# Shaping a minibinder against an ADF-H domain

The surface this binder covers is mostly one helical stretch, bordered by loops, on an ADF-H domain-containing protein from Agaricomycetes. The binder, 67 residues long, meets it with its first two helices. All structures and outcomes here are computed from models of the interface rather than measured.

Target sequence: MSRTVDIPQELKTALRKFRFARRDAGHAALVVKINKQKLIMEEVEQYDDISIEDLAEELPENSPRYVLLSYELIHSDGRKSFPLVLLNWAPTSSEMGLLTLHASALIDFQNTADVSKVIEVRDGAEGLTKESIDQKLLHG

Starting binder: SAYLQALLRAFIRYILEFDEREDEEGVSREAIELTRRGAYMFQYWVVRSPEKLEEFLEGFLALVANQ

Co-folded model of the target and the binder:
């Protein structure tokens, strides 16, 4: 049975390369959208070093995106780790059809990107801050 | 499952066709509100409770079929 939205092989390759890249500083992100006309997922942009504030400004206020994020997490003892997070960027001001397609393919994207942690962002740039991500990744 | 996939395709088709319709004058306010609420709830259940999608989709599609 065919899926509604296709994930092309070149995107699968880019997702795997992003997942296995060595990280030692800063945040990295790979941004993906659905092309409504072709019913495929497309890479929009990849950032090798970007602040969360700048990423929030780059993301569209009225269209959804899947964002695979390598997040520089600084623990209370000063240790760094780089967990992979899926930012489910789905601003409520987006078109109903785009949000529906985006939601319908979310699980397929998550499985393909092999990421377990998902952070929902529905309130646009104000909902995407370093503090909000830290809170969700640090249980306490 | 094949059944869940068929429900998903029917739901997506309904939403996309509703979103593109030019018959807003002929579409009741109740149908507009029902459809927007259904799309909104679909988004929430995919994230929070995907195990409830089949029941939701069956209920929504039955409800709009009675319009």
């Amino acid at each position: 049975m065919s899926r509604t939205v296709d994930i092309p092989q070149e995107l699968k390759t880019a997702l795997r390369k992003f997942r296995f890249a060595r990280r030692d500083a800063g945040h990295a992100a790979l941004v993906v959208k659905i092309n409504k006309q072709k019913l495929i997922m497309e890479e929009v942009e990849q950032y090798d070093d970007i602040s969360i504030e700048d990423l929030a400004e780059e993301l569209p206020e009225n269209s959804p995106r899947y964002v695979l994020l390598s997040y520089e997490l600084i623990h209370s003892d000063g240790r760094k780790s780089f967990p992979l997070v899926l930012l489910n960027w789905a601003p409520t001001s987006s078109e109903m059809g785009l949000l529906t397609l985006h939601a319908s393919a979310l699980i397929d994207f998550q499985n393909t990107a092999d990421v377990s942690k998902v952070i929902e962002v529905r309130d646009g740039a104000e909902g995407l801050t370093k503090e909000s991500i830290d809170q969700k990744l640090l249980h306490g | 499952s094949a059944y869940l996939q068929a429900l998903l395709r029917a739901f997506i088709r309904y939403i996309l066709e509703f979103d593109e319709r030019e018959d807003e004058e002929g579409v009741s306010r109740e149908a507009i509100e029902l459809t927007r609420r259904g799309a909104y709830m679909f988004q929430y259940w995919v994230v929070r409770s995907p195990e409830k999608l089949e029941e939701f989709l069956e209920g929504f599609l039955a409800l709009v079929a009675n319009q």

Each mutant carries one or more swaps in the binder and is compared with the reference, the best design so far.

## 1. Q43V/Y44L

Q: On helix 2, Q43 rests against the target's L99 and A103 and hydrogen-bonds to its R122, while Y44 makes no lasting contact. Is Q43V/Y44L a predicted gain, loss or wash?

A: A large loss, and the mutant cannot be placed reliably on the target. Valine cannot make the hydrogen bond, though the swap at position 44 may share the blame.

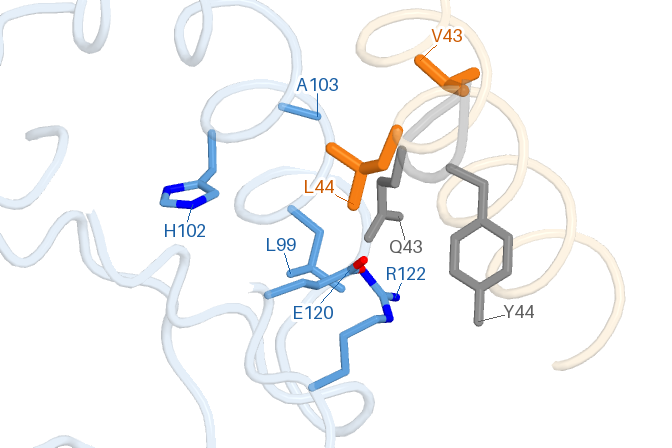
Q43V/Y44L overlaid on the reference pose near L99, A103 and R122, with old side chains gray, new ones orange and target residues blue. Only one of the repeated predictions is pictured each time, with dashes for its possible hydrogen bonds; the text counts only contacts that most of the models share.

## 2. R9L

Q: R9, on helix 1, only grazes the target's S2. How does R9L compare with the reference in the model?

A: It probably matches the reference. Leucine finds no steady partner, which suggests that arginine's light touch contributes little here.

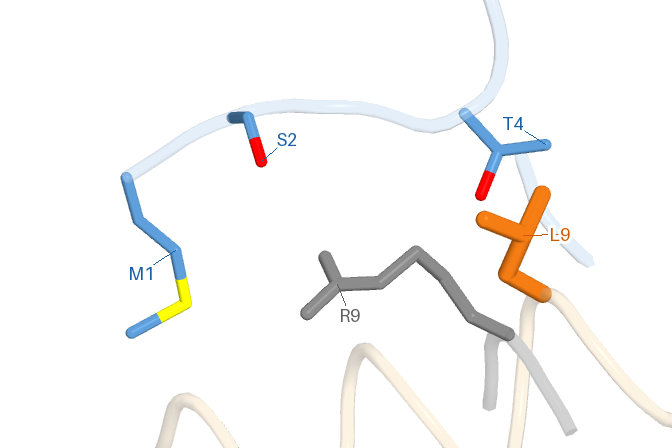
R9L beside the target's M1, S2 and T4.

## 3. T35V

Q: T35, on helix 2, leans on the target's M96. Is T35V expected to increase affinity?

A: No change is expected. Valine has nearly the shape of threonine and keeps the M96 contact, so the hydroxyl seems dispensable.

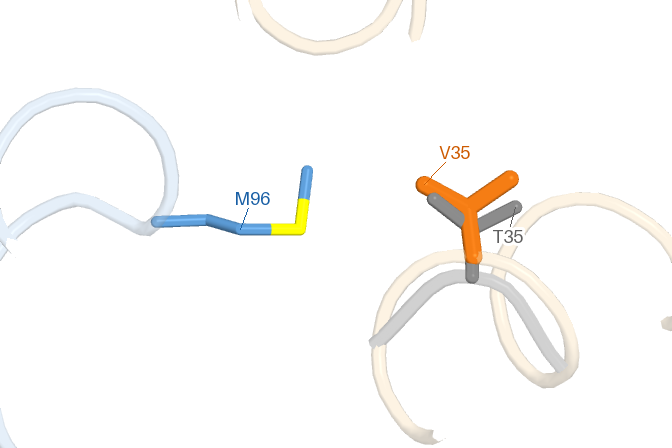
T35V beside the target's M96.

## 4. A2V/F18I

Q: On helix 1, A2 has no steady contact and F18 just brushes the target's M96. Is A2V/F18I modelled as a stronger binder or a weaker one?

A: Neither; it looks equivalent. The new residues do not engage the target, although the binder's V47 now meets the target's E120. Both positions appear peripheral to binding.

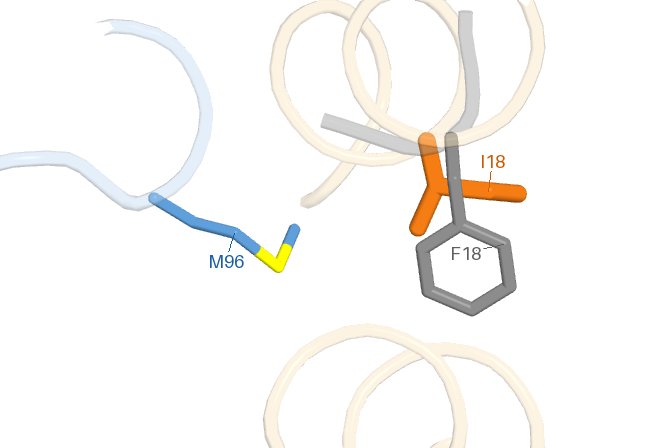
F18I near the target's M96.

## 5. Q43E

Q: The binder's Q43 touches the target's L99 and A103 and hydrogen-bonds to R122. Is predicted binding diminished by Q43E?

A: No, it is about the same. Glutamate keeps both nonpolar contacts and forms a salt bridge with R122, while the binder's L16 loses the target's L101. The cost of pulling water away from a charged group may offset the new attraction.

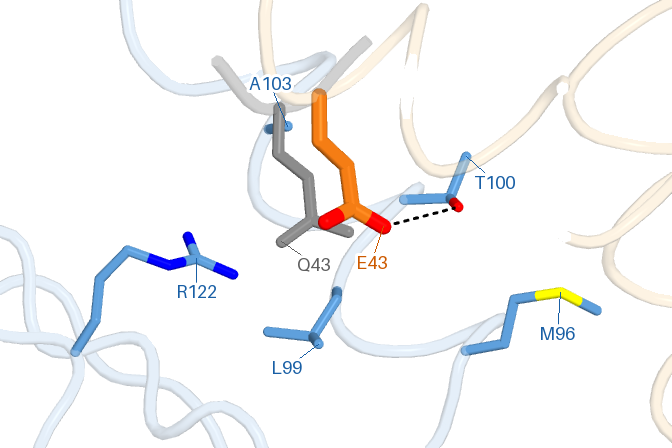
Q43E with the target's L99, A103 and R122.

## 6. R36W

Q: R36, on helix 2, lies against the target's M96. Which is predicted to bind more strongly, R36W or the reference?

A: The reference, by far; the mutant has no dependable docking position. Tryptophan often suits a methionine neighbor, but its rigid rings may not fit where a flexible arginine does.

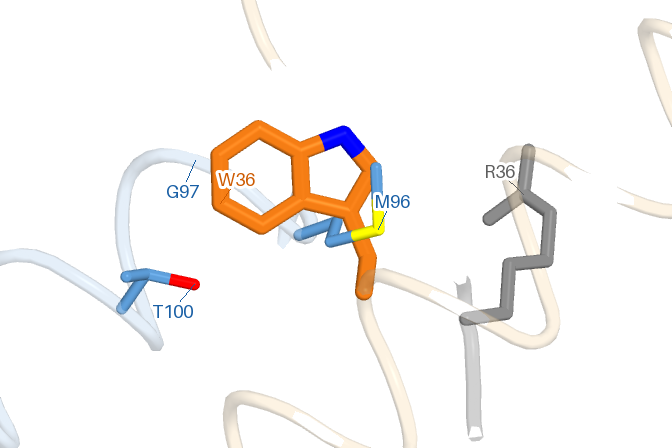
R36W overlaid on the reference pose, by the target's M96, G97 and T100.

## 7. R9N/D19W

Q: On helix 1, R9 skims the target's S2. D19 touches the target's M96 and hydrogen-bonds to the G97 backbone, close to the similarly charged E95. Does R9N/D19W compute as a gain, loss or wash?

A: A loss, with the binding geometry left uncertain. Tryptophan's side chain cannot accept a hydrogen bond as aspartate's does, a plausible cause, but this mutant does not separate the two swaps.

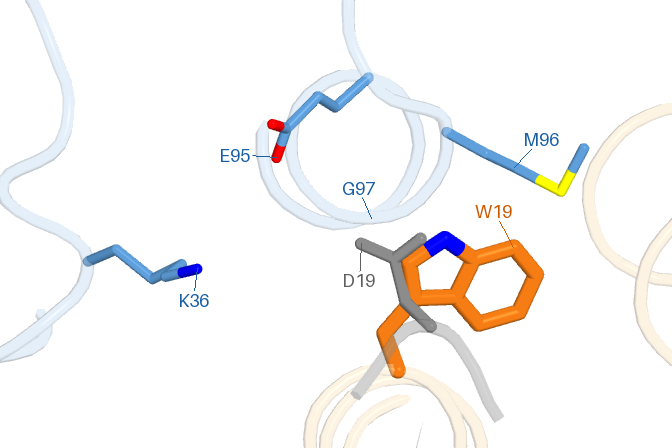
D19W near the target's K36, E95, M96 and G97.

## 8. R48P

Q: R48, on helix 2, has no regular partner on the target. How does R48P affect predicted binding?

A: The mutant probably matches the reference. Proline also stays off the target, and the binder's I12 picks up the target's T100. Proline usually strains a helix, and the contacts do not explain why it is tolerated here.

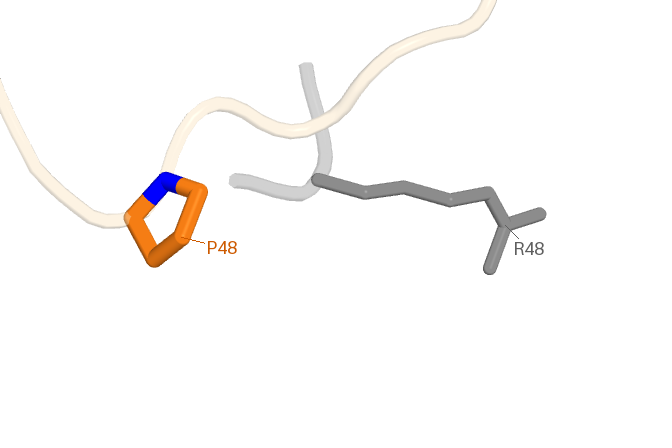
R48P with the old binder overlaid on the new pose and no target residue close enough to draw.

## 9. I15T

Q: I15, on helix 1, sits against the target's M96 and T100. Is I15T expected to raise affinity?

A: No, it should stay about level. Threonine gives up M96 but still touches T100 and adds a hydrogen bond to it, perhaps an even trade. The binder's D19 also shifts its packing from the target's M96 to E95.

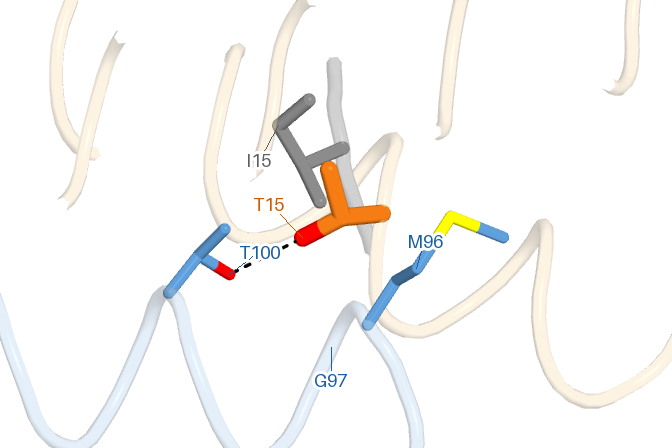
I15T with the target's M96, G97 and T100.

## 10. Q43W

Q: The binder's Q43 spans the target's L99, A103 and R122. Is Q43W predicted to be a stronger binder than the reference, or a weaker one?

A: A weaker one, with no well-defined placement. Since glutamine and glutamate both serve, this site seems to prefer a slim hydrogen-bond acceptor facing R122 over a bulky ring.

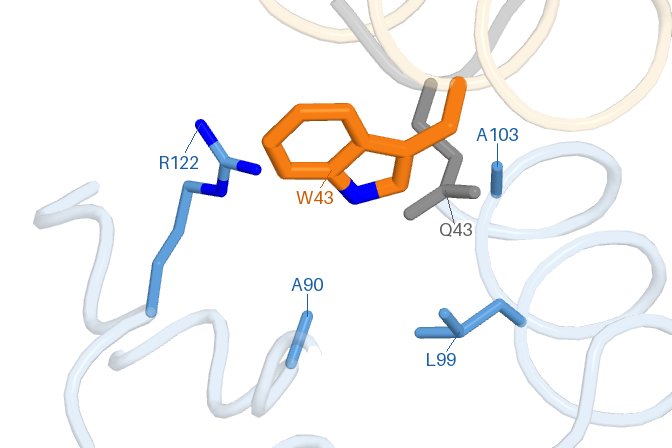
Q43W among the target's A90, L99, A103 and R122.

## 11. L16Q

Q: L16, on helix 1, covers the target's G97 and L101. Does L16Q diminish modelled binding?

A: No, it is essentially unchanged. Glutamine only brushes those residues, but the binder's V47 and P50 gain contacts with the target's E120 and I107, respectively, which may compensate.

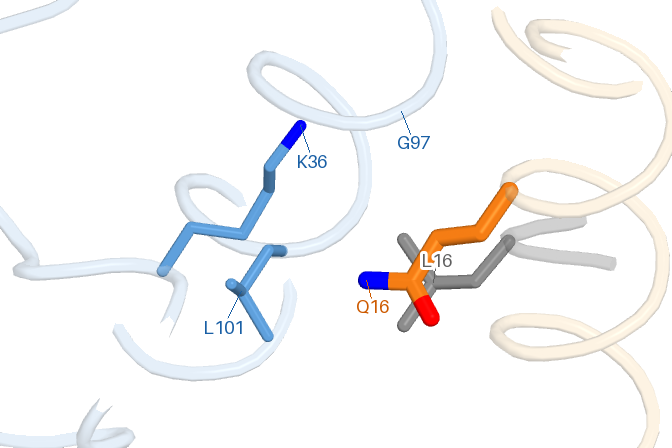
L16Q near the target's K36, G97 and L101.

## 12. I15T/D23K

Q: I15 contacts the target's M96 and T100, while D23, further along helix 1, has no steady partner. Which ranks higher in predicted binding, I15T/D23K or the reference, still the starting design?

A: The mutant, by a wide margin, and it becomes the reference. T15 hydrogen-bonds to T100, and K23 forms a salt bridge with the target's E95, despite lying near the target's positive K36. That lysine now pairs with the binder's E20. The binder's D19 moves its packing from M96 to E95, while its I12 and L16 lose the target's T4 and L101.

Because I15T alone is neutral, the gain probably comes from D23K, by itself or together with T15. Replacing a negative charge with a positive one should suit a surface bearing E95.

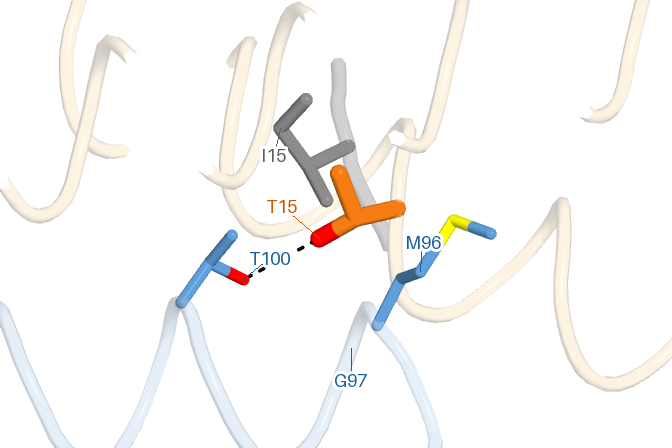
I15T beside the target's M96, G97 and T100.

## 13. Q43E

Q: In this reference, the binder's Q43 touches the target's A103 and hydrogen-bonds to R122. Is Q43E a predicted gain, loss or wash here?

A: A wash again, so glutamine stays. This time glutamate only grazes the target's L99, A103 and R122, suggesting that a firm bond to R122 is not essential.

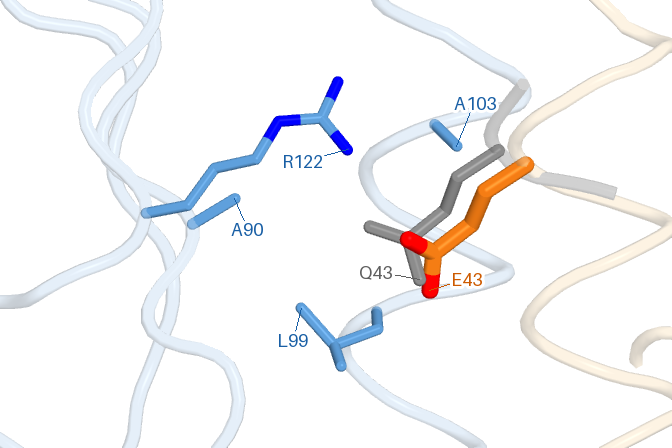
Q43E near the target's A90, L99, A103 and R122.

## 14. D19W

Q: The binder's D19 lies against the target's E95, negative like itself, and hydrogen-bonds to the backbone of M96 and G97. How does D19W alone fare in the model?

A: It probably falls far short of the reference, and no trustworthy arrangement emerges. Aspartate is well suited to capping exposed backbone NH groups at the start of the target's helix. That role appears to outweigh any repulsion from E95, and tryptophan's bulk may add to the damage.

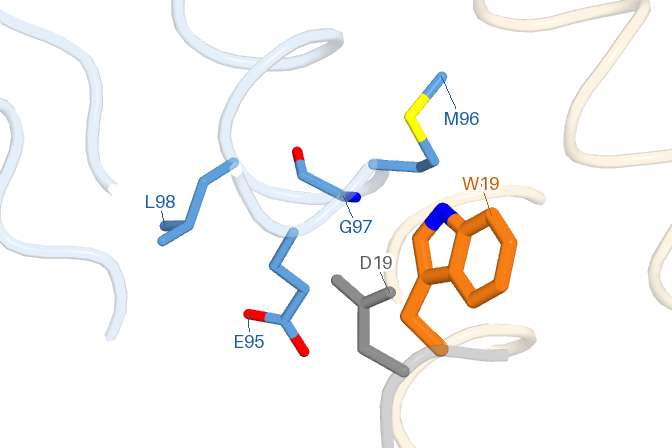
D19W by the target's E95, M96, G97 and L98.

## 15. R9V/F42Q

Q: The binder's R9 now hydrogen-bonds to the backbone of the target's S2, and F42, on helix 2, lies across the target's T100, A103 and S104. Is R9V/F42Q expected to increase affinity?

A: No, a large decrease is expected, and the mutant's position is unresolved. Glutamine is probably a poor substitute for a flat ring covering small side chains, but losing the R9 bond could also contribute.

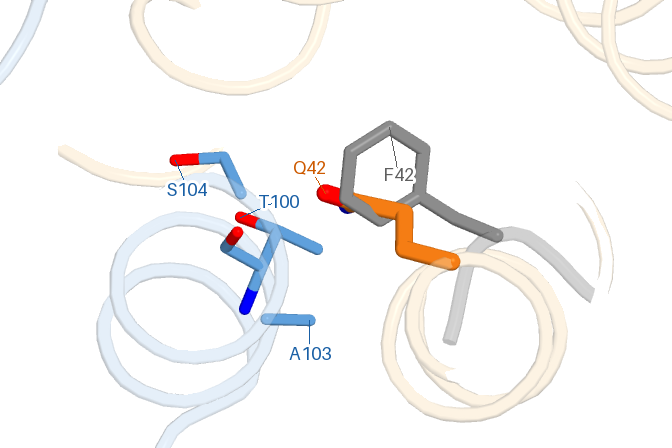
F42Q overlaid on the reference pose, with the target's T100, A103 and S104.

## 16. L8I

Q: L8, on helix 1, makes no consistent contact with the target. Is L8I computed to be a stronger binder or a weaker one?

A: A much stronger one, and it becomes the reference. Isoleucine just reaches the target's S104, too little to explain the size of the gain. Its branch near the backbone might adjust the binder's own packing, but that is conjecture.

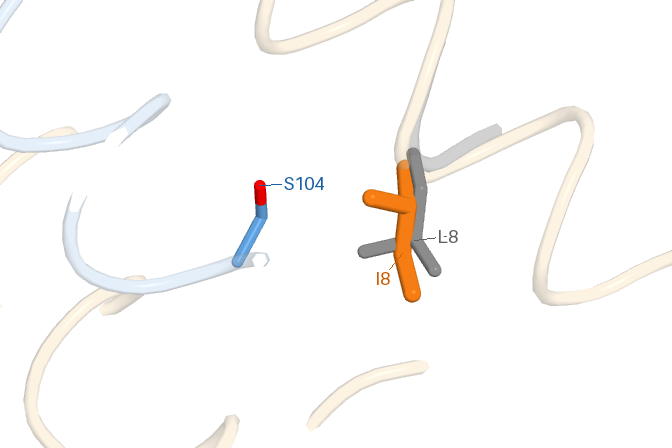
L8I near the target's S104.

## 17. D19V/Q43K

Q: The binder's D19 touches the target's E95 and holds the backbone of M96 and G97, while Q43 rests on the target's A103. Is predicted binding diminished in D19V/Q43K?

A: Yes, greatly, and the model settles on no reliable complex. Valine cannot cap the helix, and lysine may be repelled by the target's R122. Either swap, or both, could be responsible.

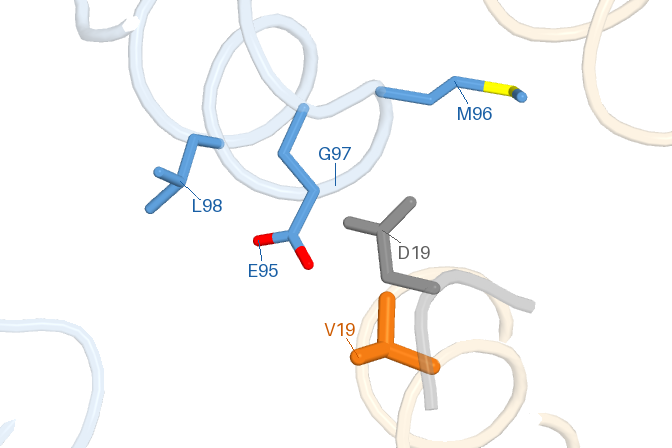
D19V by the target's E95, M96, G97 and L98.

## 18. A39V

Q: A39, on helix 2, touches the target's M96. Which should bind more strongly according to the model, A39V or the reference?

A: The mutant appears stronger and becomes the reference. Valine keeps M96 and also reaches the target's L99, probably filling nonpolar space that alanine leaves open. Elsewhere, the binder's I12 gains the target's T100, and its E20 loses the salt bridge to the target's K36.

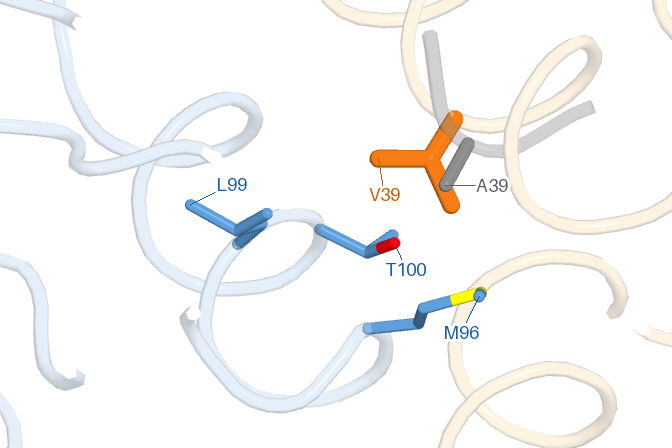
A39V with the target's M96, L99 and T100.

## 19. E22A

Q: E22, on helix 1, has no lasting contact with the target. Is E22A a modelled gain, loss or wash?

A: A wash, so glutamate stays. Alanine is equally uninvolved, and the binder's R9 loses its hydrogen bond to the target's S2 at no apparent cost.

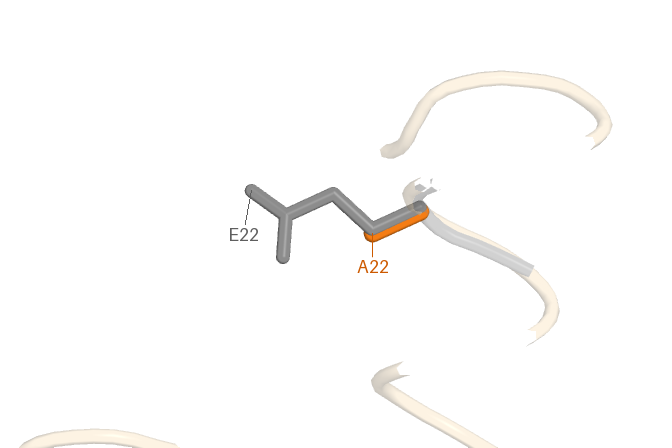
E22A, with no target residue close enough to draw.

## The best design

The best design is L8I/I15T/D23K/A39V. It is predicted to bind far better than the starting design, and its interface is modelled with confidence.

Its sequence: SAYLQALIRAFIRYTLEFDEREKEEGVSREAIELTRRGVYMFQYWVVRSPEKLEEFLEGFLALVANQ

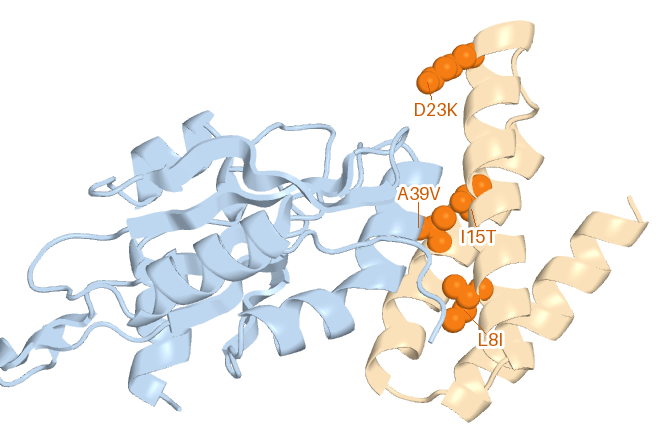
The whole final complex, with the target pale blue, the binder pale orange and the side chains that differ from the start as orange spheres.

## What this target wants

The predictions favor a largely nonpolar cover over the target's helix. The binder's F18, T35, R36 and V39 gather around the target's M96, with valine preferred to alanine at 39. The binder's F11, I12, T15 and F42 surround the target's T100, while its V46 and V47 extend the cover to the target's A103 and I107. Isoleucine is favored over leucine at binder position 8, for reasons the contacts leave open.

At the edges, the models favor matched polar groups on the binder: aspartate at 19 for the target's backbone at M96 and G97, lysine at 23 for its E95 (tested only alongside T15), and glutamine or glutamate at 43 near its R122.

They disfavor tryptophan at binder positions 19, 36 and 43. The pairs Q43V/Y44L, R9V/F42Q and D19V/Q43K are also predicted to be very costly, so the cautious course is to keep the aspartate at 19, the aromatic ring at 42 and a slim polar side chain without positive charge at 43.